Designing a minibinder against a Eubacterium DUF2442 domain-containing protein

The target is a DUF2442 domain-containing protein from Eubacterium, possibly a single domain of it.

Target sequence: MAKIRDVEAKYGYRLLIELDSGNVIYLNLADKVETVRFYDLKDVKLFDEVETDGYSIYWDYKRIVISLSEIFEITSIRHKEEMENKQNAI

Starting binder sequence: MRLSVEEFIERLAELAGRMSAEEFRRVLEREAEEAREELGEIEVLQVSPDLFAVRIRPGGPFVLFFPNNPNVAFIRGKNLRTPEEVEEFLRSF

Folding the sequences together gives this model.
């Protein structure tokens, strides 16, 4: 089971997410921060304070949480990219 | 100016975010050729219609670019050295 080793906020609502495998996902949340669920993250000071517990990333005392499973859904890379991209439809 | 591997990755990620996969393929081929003298032979593998694996320098790992994906700039890792390792990693998604 994959785990999150570290997360670092980068400029432009991007996150550098390191997995315990050593692979790194450079995730872009610029579109997501325009949605109701993530709107408060437009405040860069809040966005920069991202943390992880190994299974999710979160802000603001876990009021705003993205699980590792949801991170994978957001990327929509393998099977969903070929047929459907449900994350982009939302 | 000298072009670092890191600067090249960031440039490609920015370009991928601005264009379709078809446009990105053409631009990637041009950028790889222009960078060849500084970085060496750059290997480009199209893993799927919207996913490119690029070995920026000989012997290095693949970096994955996603031109039709607004949510992923790139993925890299020391363990992405062969197409098979890329496929194995992608199965985790």
């Amino acid at each position: 089971m994959a785990k999150i080793r570290d997360v670092e906020a980068k400029y432009g609502y991007r996150l550098l997410i390191e997995l315990d495998s050593g692979n790194v996902i450079y995730l872009n949340l610029a579109d997501k921060v325009e949605t109701v669920r993530f709107y408060d993250l437009k405040d860069v000071k809040l966005f920069d304070e991202v943390e992880t517990d190994g299974y999710s990333i979160y802000w603001d005392y876990k009021r705003i949480v993205i699980s590792l499973s949801e991170i994978f859904e957001i990327t929509s890379i393998r099977h969903k990219e070929e047929m459907e991209n449900k994350q982009n439809a939302i | 100016m000298r072009l670092s591997v890191e600067e090249f990755i960031e440039r490609l990620a920015e370009l991928a975010g601005r264009m379709s996969a078809e446009e990105f393929r053409r631009v990637l081929e041009r950028e790889a050729e222009e960078a060849r003298e500084e970085l060496g032979e750059i290997e480009v593998l199209q893993v799927s219609p919207d996913l490119f694996a690029v070995r920026i320098r000989p012997g290095g790992p693949f970096v994955l670019f996603f031109p039709n994906n607004p949510n992923v700039a790139f993925i890299r890792g020391k363990n992405l050295r062969t197409p098979e390792e890329v496929e194995e990693f992608l199965r985790s998604f």

All structures and binding outcomes here come from computation, and none has been measured.

1. Problem: The starting binder, the current lead, receives L51S, P70Q, R76L and G77D. Its strand residue R76 pairs backbones with target V24, P70 grazes target N28 and D31, G77 grazes target G22 and N23, and L51 makes no lasting contact. How does predicted affinity change? Solution: It probably falls. The mutant has no reliable docking position. Replacing proline and glycine may disturb the loops flanking the binding strand, but no substitution can be singled out.

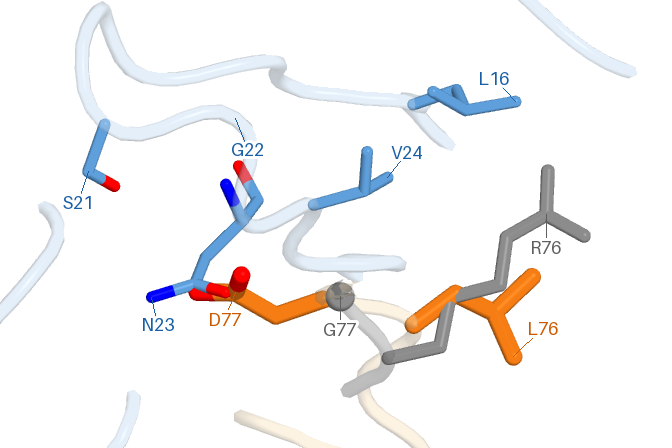
R76L and G77D, overlaid on the earlier pose near target G22, N23 and V24, with old side chains gray, new ones orange and target residues blue. Throughout, dashed lines are the polar contacts of just the one model drawn; a bond that most other predictions lack is treated as absent in the text.

2. Problem: Binder N69 hydrogen-bonds to the target's T75 backbone. F89 rests against target N23, which K78 brushes, and L90 brushes target I77 and R78. Would a mutant with N69L, K78M, F89Q and L90F be expected to beat the current lead? Solution: Probably not; it falls short, and its placement is uncertain. Leucine's side chain cannot supply the hydrogen bond, which is one possible cause.

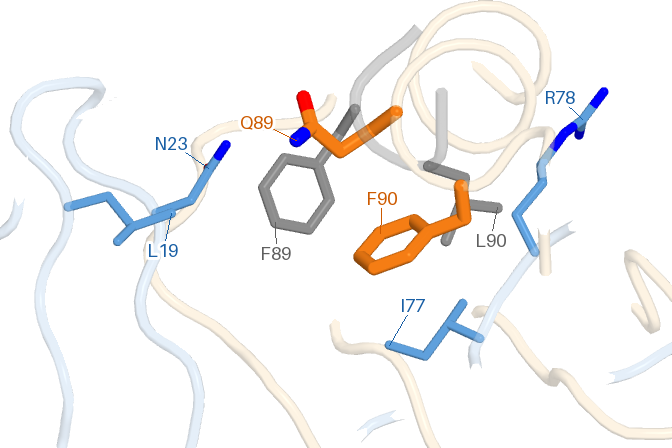
L90F and F89Q, overlaid on the earlier pose near target N23, I77 and R78.

3. Problem: E10, in the binder's first helix, has no steady target contact. Is the binder predicted to be worse after E10R? Solution: Yes, it is worse, with no convincing bound arrangement. Target R14 lies nearby, so the new positive charge may be repelled.

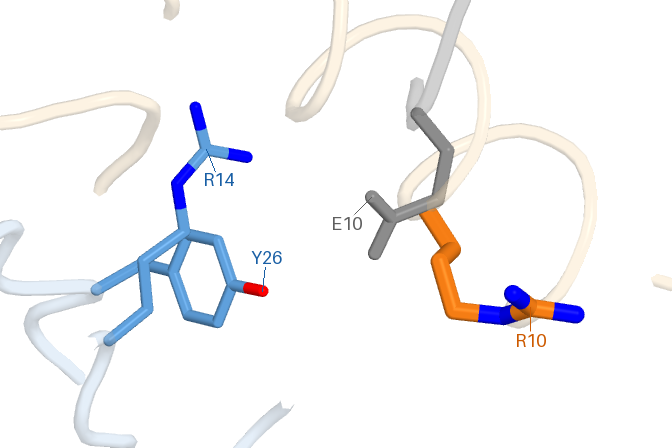
E10R near target R14 and Y26.

4. Problem: Consider N68T, N69F, L80I and F89R. Binder N68 has no stable contact, N69 bonds to the target's T75 backbone, and F89 and, faintly, L80 touch target N23. Is the mutant predicted to attach better? Solution: No, less well, and it docks without confidence. Losing the polar side chain at 69 or the aromatic one at 89 could be responsible.

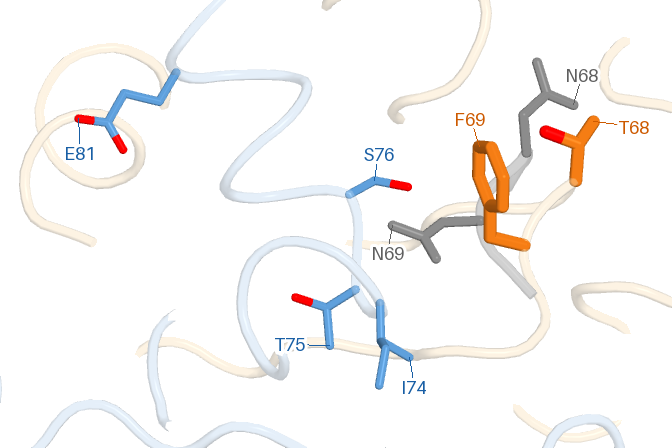
N69F and N68T near target I74, T75 and S76.

5. Problem: F66, in a binder loop, leans on target I77. What does F66I do to predicted affinity? Solution: It probably raises it greatly, and this mutant becomes the current lead. I66 contacts both target T75 and I77. Binder E10 gains a salt bridge with target R14, V72 packs against target I74, and N69 replaces N71 in bonding to that residue's backbone. Removing the bulky ring plausibly lets the loop seat better.

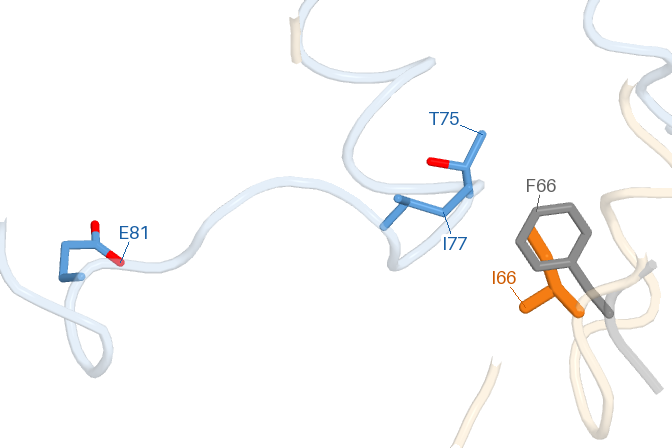
F66I beside target T75 and I77.

6. Problem: Binder I66 touches target T75 and I77, while F93 touches target F72 and I77. F74 and R76 pair backbones with target Y26 and V24, respectively, and both lie against Y26. Would I66R, F74P, R76M and F93L together be expected to beat the current lead? Solution: Probably not; the mutant falls far short and finds no dependable pose. Proline lacks the backbone NH used in strand pairing, making F74P a natural suspect.

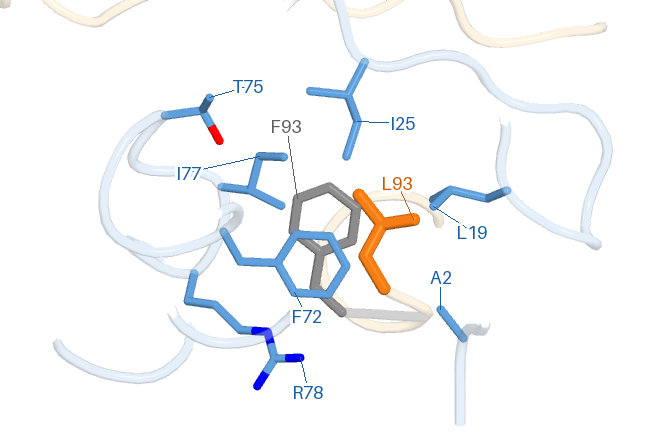
F93L among target I25, F72, T75 and I77.

7. Problem: Take N71Q, F74L, L80K and L90W. Binder N71 pairs with the target's N28 backbone and touches target I74, and F74 pairs with and lies against target Y26. L80 contacts target N23, and L90 target I77. Is predicted binding worse? Solution: Yes, much worse, and the complex is poorly defined. Lost aromatic packing or crowding by tryptophan might contribute.

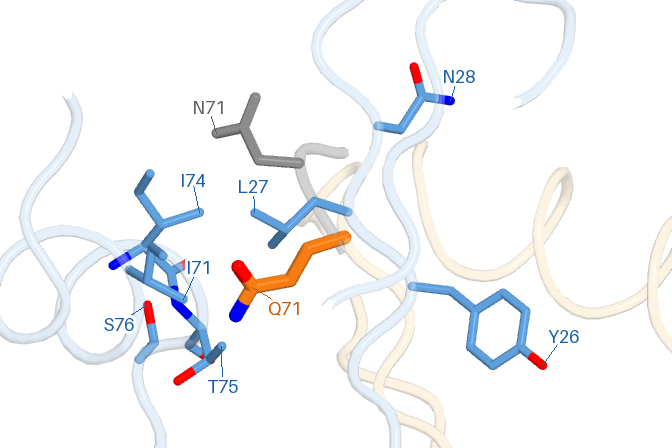
N71Q, overlaid on the earlier pose near target N28 and I74.

8. Problem: The binder's P70 skims target N28 and D31, and its helical F89 nestles against target L19 and N23. After P70G and F89Y, should it attach better? Solution: No, far less well by prediction, with no settled placement. Glycine may loosen the loop, or tyrosine's hydroxyl may sit poorly near target L19.

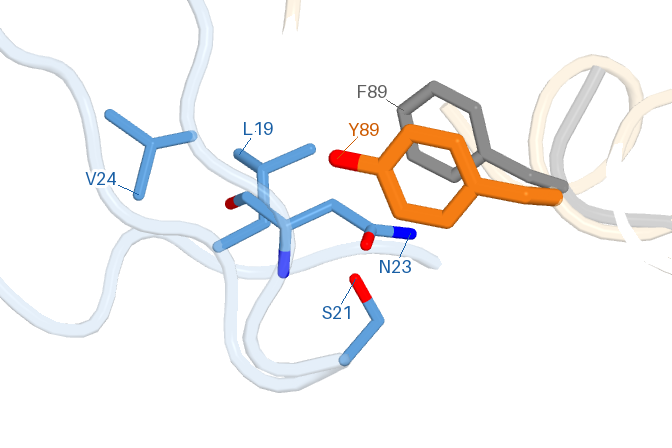
F89Y, overlaid on the earlier pose near target L19 and N23.

9. Problem: I75, on the binder's pairing strand, presses against target I25. How does I75L change predicted affinity? Solution: It probably lowers it sharply, leaving no trustworthy pose. Leucine is similarly hydrophobic but branches farther from the backbone, and that shape may fit poorly among these particular neighbors. The contacts offer no firmer explanation.

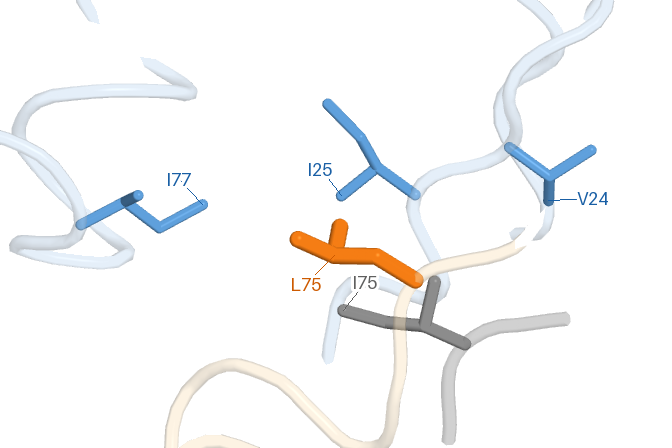
I75L near target V24, I25 and I77.

10. Problem: The binder's loop residue N69 hydrogen-bonds to the backbone of target I74 and T75. Would an N69K mutant be expected to outdo the current lead? Solution: Probably not; it lags far behind, and its docking is unresolved. A short amide seems suited to these backbone groups in a way that long, charged lysine is not.

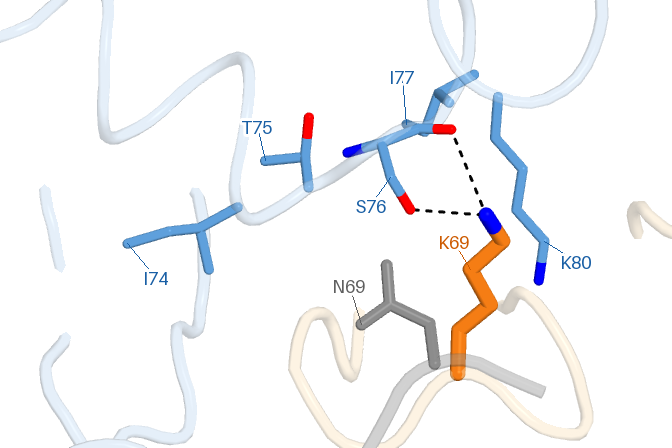
N69K near target I74, T75 and S76.

11. Problem: Binder F74 and R76 pair with the target strand, and both side chains meet target Y26. Is the binder predicted to be worse after F74I and R76I? Solution: Yes, considerably, with no credible binding position. Isoleucine generally suits strands, so the trouble may be its shorter reach toward the tyrosine ring.

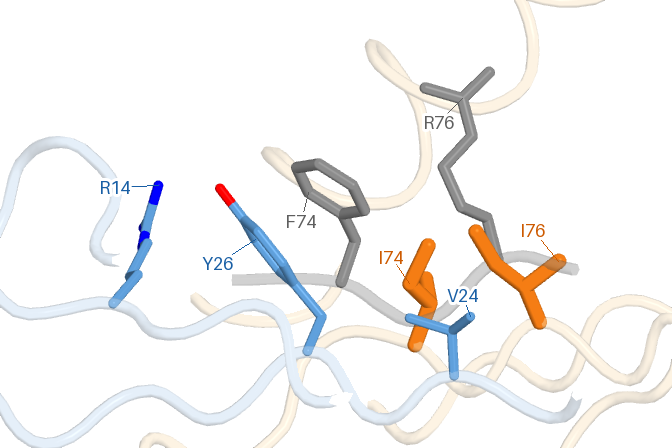
F74I and R76I near target V24 and Y26.

12. Problem: S4, near the binder's N-terminus, makes no persistent target contact. Does S4T improve predicted attachment? Solution: No, the mutant attaches less well. T4 has no steady contact either, so the interface does not explain the decline.

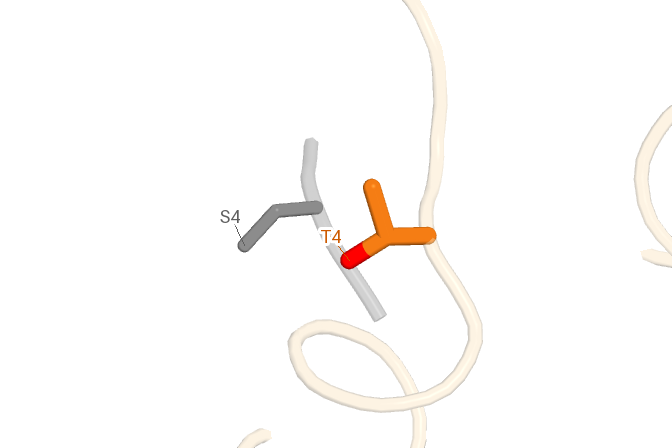
S4T, with no target residue close enough to draw.

13. Problem: Binder N69 bonds to the backbone of target I74 and T75, while P70 lightly touches target N28 and D31. How do N69R and P70G change predicted affinity? Solution: They probably cut it steeply, and no clear pose emerges. Arginine may share lysine's difficulty at 69, although the added loop flexibility could also matter.

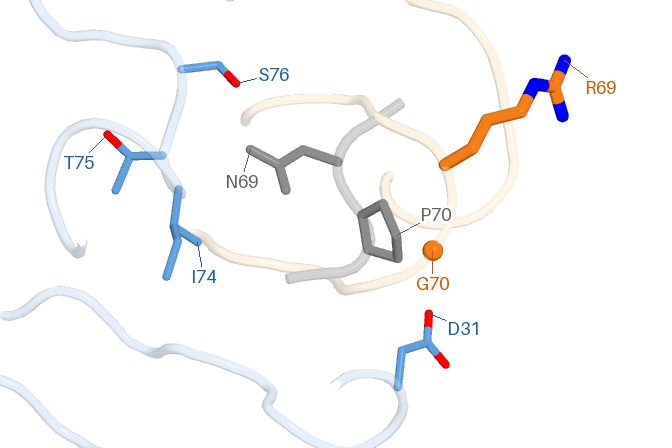
N69R and P70G, overlaid on the earlier pose near target D31, I74 and T75.

14. Problem: Binder E10 forms a salt bridge with target R14. I66 touches target T75 and I77, L80 target N23, and F93 target F72 and I77. Would E10R, I66E, L80F and F93Y be expected to beat the current lead? Solution: Probably not; the mutant trails badly and cannot be placed with confidence. E10R, already unfavorable alone, sets like charges together, but the other substitutions may add to the loss.

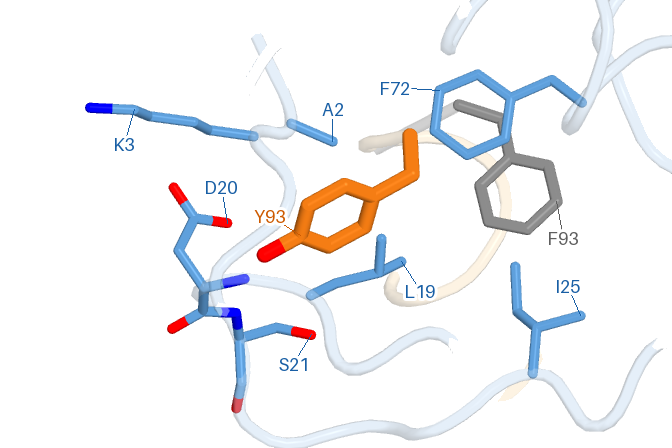
F93Y, overlaid on the earlier pose near target L19, I25 and F72.

15. Problem: Now take I66Q, A73L, L80A and L90V. Binder I66 contacts target T75 and I77, A73 pairs with and touches target Y26, L80 meets target N23, and L90 meets target I77. Is predicted binding worse? Solution: No, it is better, and the current lead adopts all four substitutions. Q66 hydrogen-bonds to the target's T75 backbone, and L73 keeps its pairing while covering target R14, Y26 and N28. V90 retains target I77, while A80 loses steady contact. Binder E14 gains a salt bridge with target R14, and R76 shifts its packing from target Y26 to V24. The new bonds and broader coverage may outweigh the losses, though individual credit is unknown.

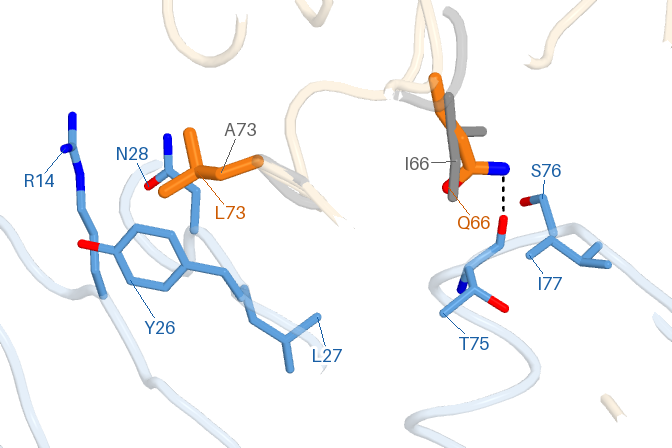
A73L and I66Q near target R14, Y26, N28 and T75.

16. Problem: Binder E10 bridges to target R14, and I75 now touches target I25, T75 and I77. With E10Q and I75L, should the mutant attach better? Solution: Yes, it is predicted to, and it becomes the current lead. Q10 only skims target R14 and Y26, L75 contacts target I25 and I77, and L73 also reaches target L27. Binder E14 still bridges to target R14, perhaps making E10's charge dispensable. I75L was unfavorable in mutant 9, so its effect seems to depend on the accompanying substitutions.

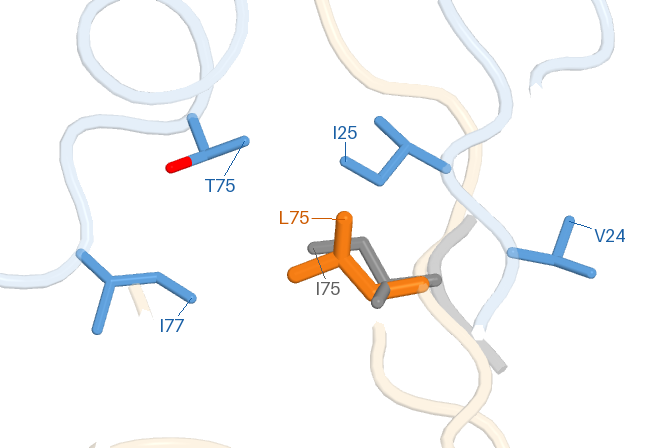
I75L near target I25, T75 and I77.

17. Problem: The binder's terminal F93 sits against target I25, F72, T75 and I77, and its strand residue L51 grazes target I77. How do L51E and F93Y change predicted affinity? Solution: They probably lower it greatly. Neither new residue holds a steady contact, and binder L73 loses target L27. This largely hydrophobic patch likely tolerates an added hydroxyl or charge poorly.

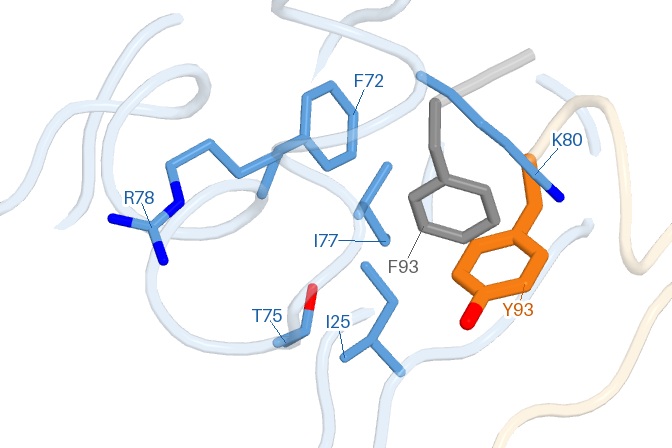
F93Y near target I25, F72, T75 and I77.

18. Problem: Binder Q10 skims target R14 and Y26, and V72 touches target I74. L73 covers target R14, Y26, L27 and N28, while F74 lies on target Y26. Would Q10I, V72L, L73W and F74W be expected to beat the current lead? Solution: Probably not; the mutant falls far short. I10 has no steady contact, L72 moves to target T75, and W73 loses target L27 and N28. Strand pairing survives, W74 adds target L16 and V24, and P70 gains a backbone bond to target N28. However, the binder's E14 salt bridge disappears, as do the bonds from Q66 to target T75 and N69 to target I74. The extra bulk may push these polar partners apart.

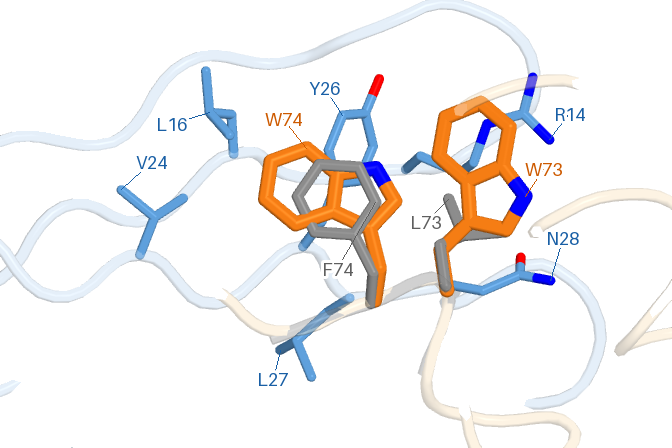
L73W and F74W near target R14, L16, V24 and Y26.

19. Problem: S92, in the binder's third helix, just touches target N23 and F72. Is the binder predicted to be worse after S92M? Solution: Yes, it is worse. M92 makes the same faint contacts, which leaves the decline unexplained.

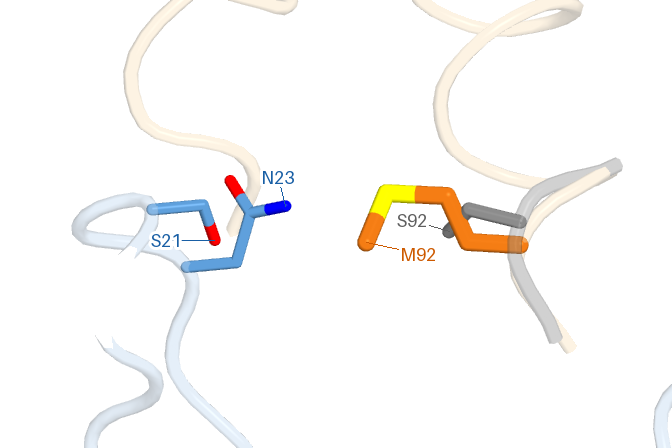
S92M near target S21 and N23.

The best design is mutant 16, predicted to bind far better than the start, with a confidently modelled interface. It carries E10Q, F66Q, A73L, I75L, L80A and L90V.

Final binder sequence: MRLSVEEFIQRLAELAGRMSAEEFRRVLEREAEEAREELGEIEVLQVSPDLFAVRIRPGGPFVLFQPNNPNVLFLRGKNARTPEEVEEFVRSF

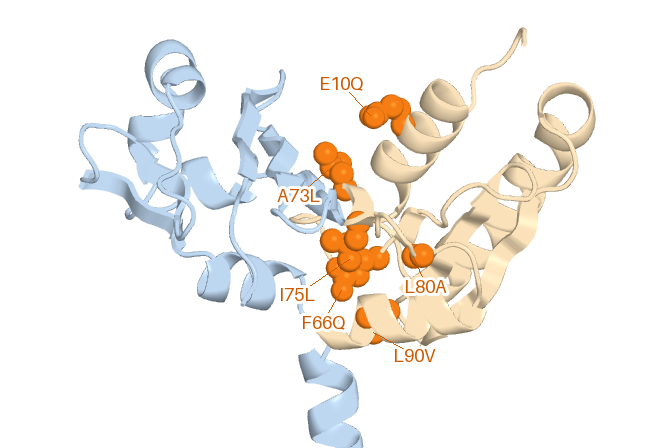
The final complex, with the target pale blue, the binder pale orange and side chains that differ from the start as orange spheres.

The predictions favor a binder whose backbone at 71, 73, 74 and 76 pairs with the target strand at N28, Y26 and V24. Along it, they favor leucine at binder position 73, phenylalanine at 74 against target Y26, and an aliphatic residue at 75 against target I25, with leucine or isoleucine depending on context. Binder F93 covers the patch formed by target I25, F72, T75 and I77, while V72 meets target I74 and F89 meets target N23.

Around this core, the models favor asparagine at binder position 69 and glutamine or isoleucine at 66, facing the target's I74 to I77 stretch. Binder E14 and R18 complement the charges of target R14 and D31. The clearest things to avoid are arginine at binder position 10, lysine at 69 and phenylalanine at 66. Proline or tryptophan in the pairing strand, glycine at 70 and tyrosine at 89 or 93 also look unfavorable, though each was tried only alongside other substitutions.